Engineer: An exposed aspartate sits on a helix of the ribosomal silencing factor RsfS from Shigella flexneri, facing our nanobody.

The target sequence is: MQGKALQDFVIDKIDDLKGQDIIALDVQGKSSITDCMIICTGTSSRHVMSIADHVVQESRAAGLLPLGVEGENSADWIVVDLGDVIVHVMQEESRRLYELEKLWS

The starting nanobody is: QVQLVESGGGMVQPGGSLRLSCAASGFTFSSYGMSWVRRAPGKGPEWVSYIVPGGLFTIYADSVKGRFTISRDNAKNTLYLQMNSLKPEDTALYYCARDDYYDDNGYDYWGQGTQVTVSS

Structure prediction before any mutation:
């Protein structure tokens, strides 16, 4: 599962757990490591962690082993690397502070 | 019917250890985040720890970090709390709770609790 299909899959899994303000950014030509960044908001530390966990577990069940998961000791921002897609699950405060969508839009 | 049954409580001296278990039935255990919550005599409930449905992440109240470890076995529908270096202030009725992380305010099902008493 790659490209647009992976992007749609990830968005669906974030929606399963009611992740908020989901955006997908085409970063081809701006990033050497991925084609797409998906950013969403969780409402609490538990929500952020649960969204990231769901994306990881459902990706494994679909036969796509994540390349990496970062930020697991801090529940304000978790990154899941799926290769073609990198997922950022963030609390609102962290999302506004780092402004990832402005950097890559 | 959702059921959560805690066990493993007891009396222990300060510095001792206990392992709590929670047997879950009546729902798909692996689809839910789970918490331990405790209630000391004369006090309201205090959240202790949380583990996500898949077990990838855990979080702890500051008062128990480094001493308590939450874990789960989704094949056995069981939640655990390993409690080390126990202190008198850990004395409480400990509940296994199904966490409703969609609603920041809540747990939707609780067990009956298991009593932990730490005294010399």
């Amino acid at each position: 599962m790659q490209g647009k299909a992976l992007q749609d899959f990830v968005i669906d899994k974030i929606d399963d757990l009611k992740g908020q303000d989901i955006i997908a950014l085409d970063v081809q030509g701006k990033s050497s490591i991925t084609d797409c960044m998906i950013i969403c908001t969780g409402t609490s530390s538990r929500h952020v962690m649960s969204i990231a966990d769901h994306v990881v577990q459902e990706s494994r069940a679909a036969g796509l082993l994540p390349l990496g998961v970062e930020g697991e000791n801090s529940a304000d921002w978790i990154v899941v690397d799926l290769g073609d897609v990198i997922v950022h699950v963030m609390q609102e405060e962290s999302r506004r502070l780092y402004e990832l969508e402005k950097l890559w839009s | 019917q959702v059921q959560l049954v805690e066990s493993g409580g007891g009396m222990v001296q300060p510095g001792g250890s206990l392992r709590l278990s929670c047997a879950a039935s009546g729902f798909t255990f692996s689809s839910y985040g789970m918490s331990w919550v405790r209630r000391a005599p004369g006090k309201g409930p205090e959240w202790v720890s949380y583990i996500v449905p898949g077990g990838l992440f855990t979080i702890y109240a500051d008062s128990v970090k480094g001493r308590f470890t939450i874990s789960r076995d989704n094949a056995k529908n069981t939640l655990y709390l390993q409690m080390n270096s126990l202190k008198p202030e850990d004395t409480a009725l400990y509940y296994c709770a199904r966490d409703d992380y969609y609603d920041d305010n809540g747990y939707d099902y609780w067990g009956q609790g298991t009593q932990v008493t730490v005294s010399s």

How do they meet?

Analyst: Numbering each chain sequentially, that aspartate is Asp53. The binder's CDR2 loop covers it and neighbouring Met49, while CDR3 reaches target Arg46, His47, Leu17 and Lys18. Every structure here, and every gain, loss or tie, is computed rather than measured.

Engineer: Is the V52T variant a poorer binder than the starting design?

Analyst: No, it is predicted to bind better, and becomes the working design. Binder Thr52 keeps valine's contacts with target Met49, Ser50 and Asp53, and adds a hydrogen bond to Asp53. A hydroxyl probably suits that carboxylate better than a methyl does.

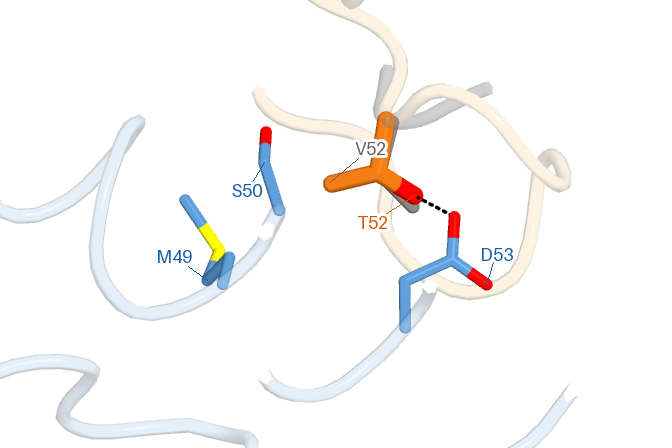
V52T beside target Met49, Ser50 and Asp53, with the old side chain gray, the new one orange and target residues blue. Throughout, dashed lines are the polar contacts of just the one model drawn; the text follows the consensus of the predictions, so the two can differ.

Engineer: What happens to binding with L56N?

Analyst: It is predicted to go down. In CDR2, binder Leu56 rests against target Asp53 and Val56. Asparagine hydrogen-bonds to target Asp53, Gln57 and Arg60 but leaves Val56, suggesting that these polar bonds don't repay the lost hydrophobic contact.

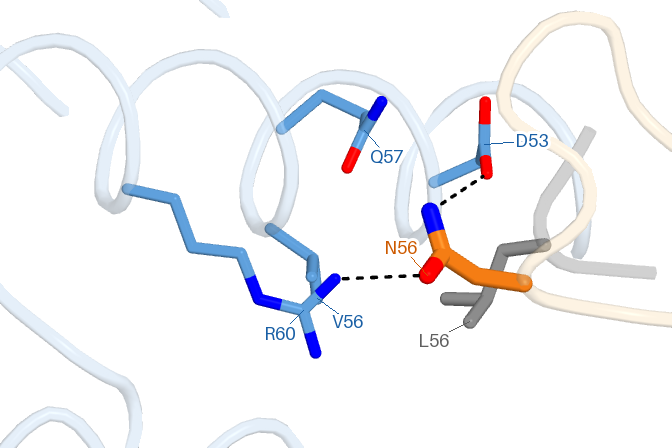
L56N with target Asp53, Val56, Gln57 and Arg60.

Engineer: Is L56H something I'd regret ordering?

Analyst: Probably; predicted binding gets worse. Histidine cannot be placed reliably, so no new contacts explain the result. The binder keeps Leu56.

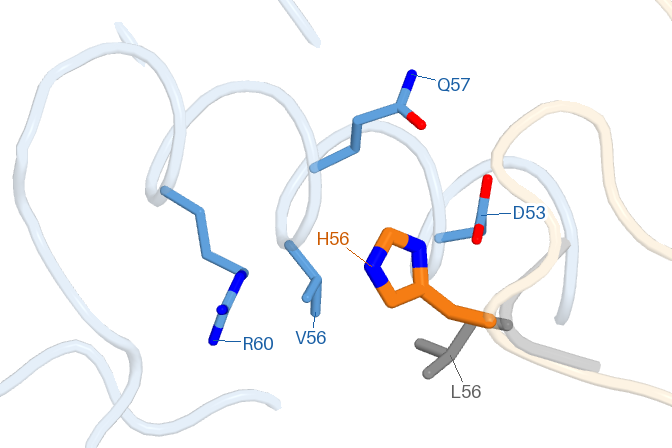
L56H with target Asp53, Val56, Gln57 and Arg60.

Engineer: Is G55F a poorer binder than the working design?

Analyst: No, it is modelled as equivalent. Binder Gly55 makes a backbone hydrogen bond to target Asp53, which phenylalanine only grazes. A new backbone bond from binder Gly54 to target Gln57 may compensate. Glycine stays.

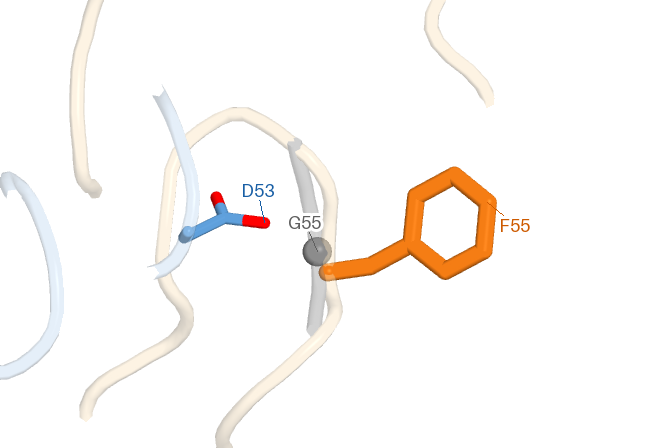
G55F beside target Asp53.

Engineer: What does F57D do to binding?

Analyst: Computed binding falls, so it is dropped. Binder Phe57 lies against target Met49, Asp53, Glu72 and Ile78. The variant's arrangement is uncertain, but exchanging a broad aromatic ring for a negative charge near two acidic residues is plausibly costly.

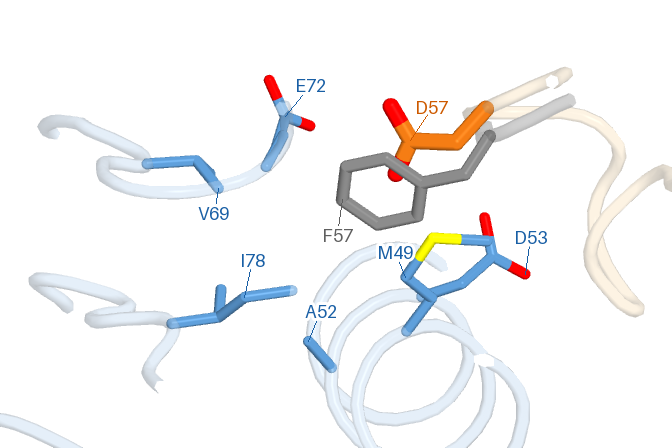
F57D among target Met49, Ala52, Asp53, Val69, Glu72 and Ile78.

Engineer: Would I regret ordering S31N, P53A and G106S together?

Analyst: No, predicted binding improves, and all three enter the working design. There is one in each CDR. Binder Ser31 and Gly106 brush target Leu17 and Arg46 respectively, while their replacements make no lasting contact. Binder Pro53 rests on target Ser50, while alanine only skims target Asp53.

Elsewhere, binder Phe57 gains target Val69, and binder Tyr101 gains target Arg46. The loops may settle differently, but no single replacement can take the credit.

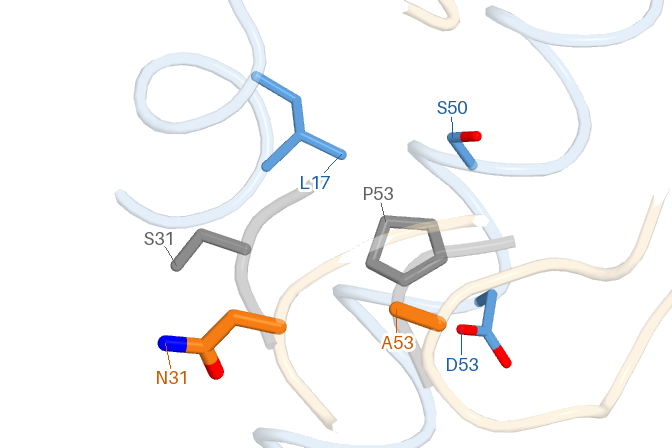
P53A and S31N with target Leu17, Ser50 and Asp53.

Engineer: Is the variant with G54T, I59Y and N105W a poorer binder?

Analyst: Yes, it is predicted to be poorer, and none is kept. Binder Thr54 retains glycine's backbone bond to target Asp53 and adds another hydrogen bond there. Binder Tyr59 keeps isoleucine's contact with target Met49 and bonds to Ser45. In CDR3, Trp105 leans on target Arg46, which asparagine hardly reaches.

However, binder Leu56 loses its hold on target Asp53, and binder Tyr101 leaves Arg46. The added bulk may displace useful neighbours, though the individual effects can't be separated.

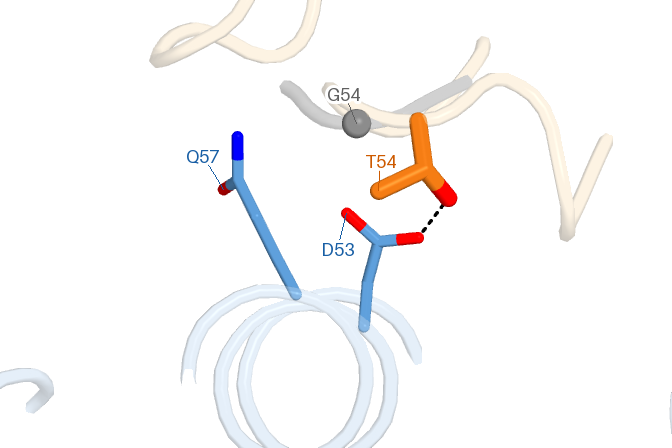
G54T with target Asp53 and Gln57.

Engineer: What happens to binding with T52S?

Analyst: It is expected to stay put. In the working design's model, binder Thr52 touches target Met49 and Asp53. Serine gives up Met49 but hydrogen-bonds to Asp53, apparently an even trade. Threonine remains.

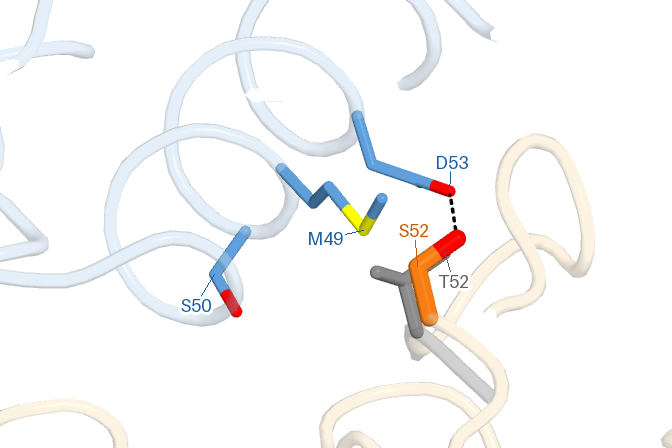
T52S with target Met49, Ser50 and Asp53.

Engineer: Would I regret going back with T52V?

Analyst: Probably; modelled binding worsens, so threonine stays. Both side chains touch target Met49 and Asp53, but with valine, binder Phe57 loses target Val69 and binder Tyr101 loses target Arg46. Since serine matches threonine and valine trails it twice, the hydroxyl seems to matter, even though its hydrogen bond doesn't appear in every model.

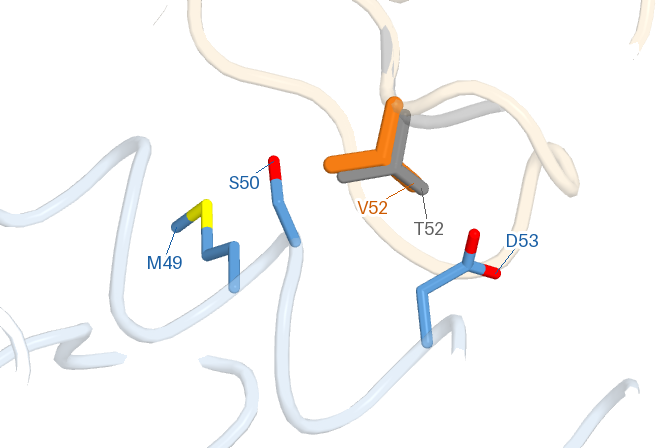
T52V with target Met49, Ser50 and Asp53.

Engineer: Does combining T52S, D100T and D103E make a poorer binder?

Analyst: No, an equivalent one by prediction, and the working design stands. Binder Ser52 again trades target Met49 for a bond to Asp53. In CDR3, position 100 has no stable target contact either way, and position 103 loses only a glancing touch on target Arg46.

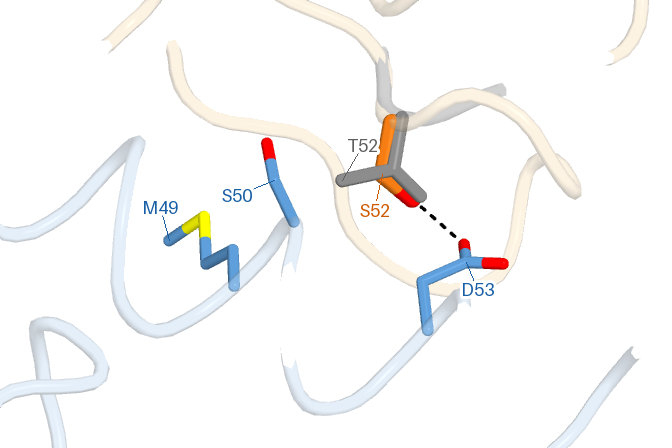
T52S beside target Met49, Ser50 and Asp53.

Engineer: How does binding respond to L56I?

Analyst: It is predicted to hold level. Isoleucine preserves leucine's backbone bond to target Asp53 and its packing against Asp53 and Val56, and also reaches Gln57. Alongside the asparagine and histidine results, that suggests a preference for an aliphatic side chain. Leucine is retained.

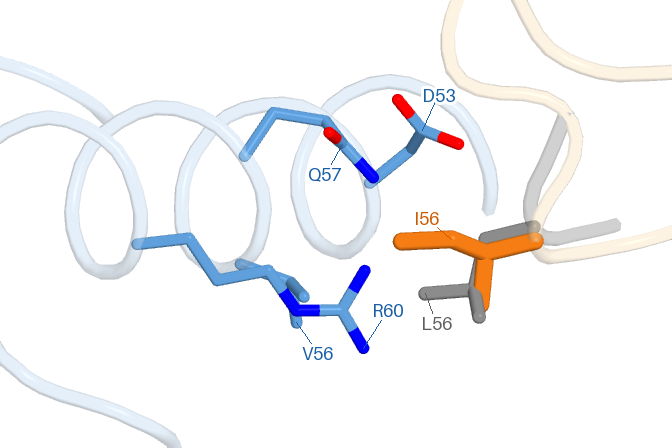
L56I with target Asp53, Val56, Gln57 and Arg60.

Engineer: Is Y102Q an order I'd regret?

Analyst: Probably; computed binding weakens, so tyrosine stays. In CDR3, Tyr102 lies against target Lys18 and His47, whereas glutamine makes only a backbone hydrogen bond to target Thr43. The salt bridge from binder Asp99 to target Arg46 also disappears, so the ring may help position the loop.

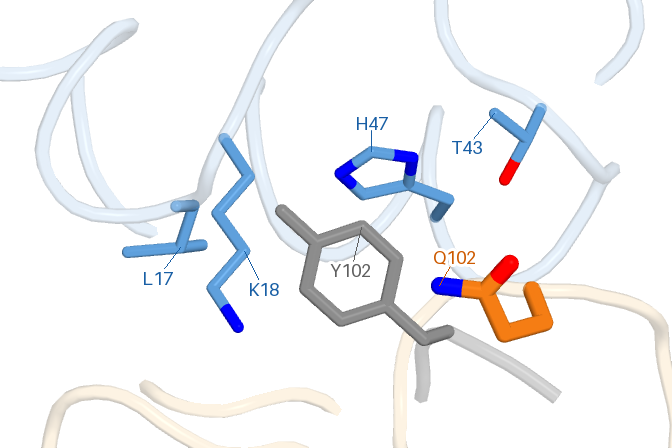
Y102Q with target Leu17, Lys18, Thr43 and His47.

Engineer: Is the G33P variant a poorer binder?

Analyst: No, it is predicted to be better, and is carried forward. Neither residue at this CDR1 position holds onto the target, and binder Tyr101 and Tyr102 lose target Arg46 and Lys18 respectively, so contacts don't explain the gain. Proline restricts the backbone and might steady the loop.

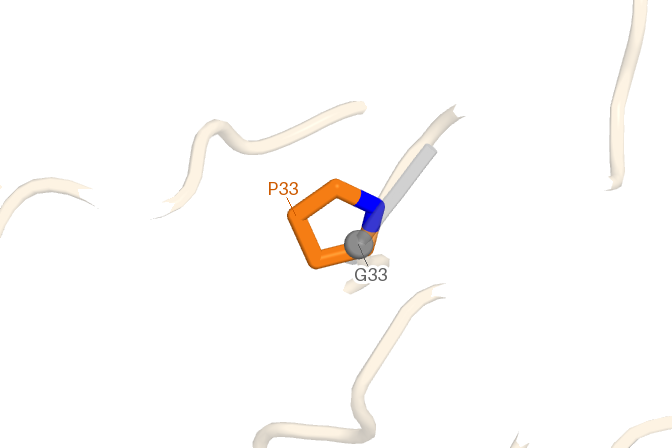
G33P, with no target residue close enough to be drawn.

Engineer: What happens with I59V, Y101T and N105D together?

Analyst: Predicted binding stays about the same, and they aren't adopted. Binder Val59 still touches target Met49. Binder Thr101 loses tyrosine's contacts with target Leu17, His47 and Ser50, and binder Asp105 loses a faint contact with target Arg46. Binder Tyr102 may compensate by engaging target Ser44 and Arg46.

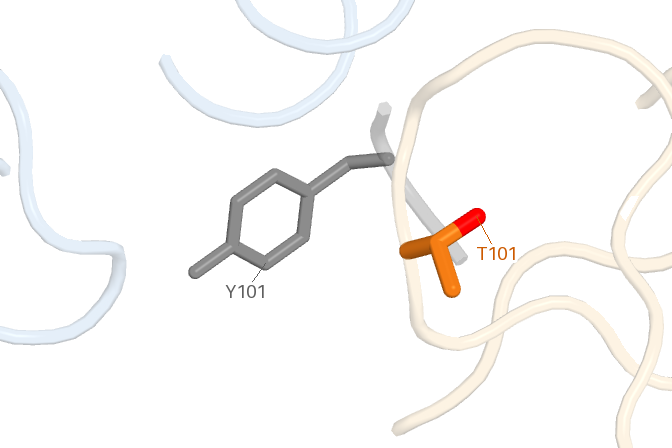
Y101T, with the old binder laid onto the new pose and no target residue close enough to be drawn.

Engineer: Which design comes out best?

Analyst: The one carrying S31N, G33P, V52T, P53A and G106S. It is predicted to bind far better than the start, with moderate confidence in the modelled interface.

Its sequence is: QVQLVESGGGMVQPGGSLRLSCAASGFTFSNYPMSWVRRAPGKGPEWVSYITAGGLFTIYADSVKGRFTISRDNAKNTLYLQMNSLKPEDTALYYCARDDYYDDNSYDYWGQGTQVTVSS

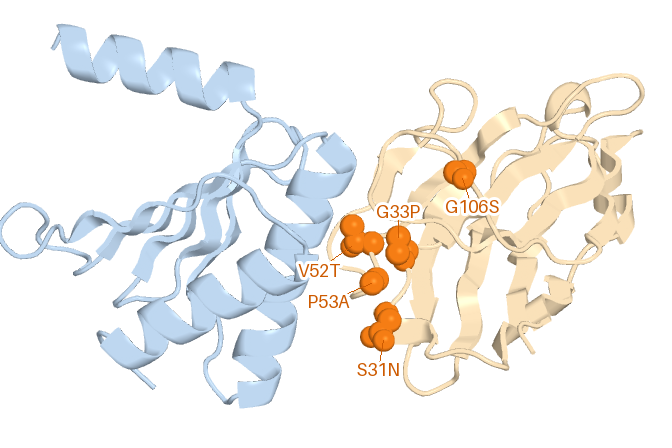
The final complex, with the target pale blue, the binder pale orange and side chains that differ from the start as orange spheres.

Engineer: So what does this target want from a binder?

Analyst: The predictions favor a CDR2 that offers target Asp53 hydrogen bonds and covers the hydrophobic surface around it. On the binder, that means a small hydroxyl side chain at 52, backbone bonds from 54 and 56, leucine or isoleucine at 56 against target Val56, and Phe57 over target Met49 and Ile78. Binder Ile59 also covers Met49.

Binder Tyr50 and the acidic Asp99 meet target Arg46. In CDR3, tyrosine is favored over glutamine at 102, while Tyr101 contacts the target but appears replaceable in at least one combination. Binder Pro33 and the grouped Asn31, Ala53 and Ser106 help with little direct contact.

The predictions disfavor valine at binder position 52, asparagine or histidine at 56, aspartate at 57, and the combined enlargement of 54, 59 and 105. Extra hydrogen bonds seem a poor bargain when they cost existing packing.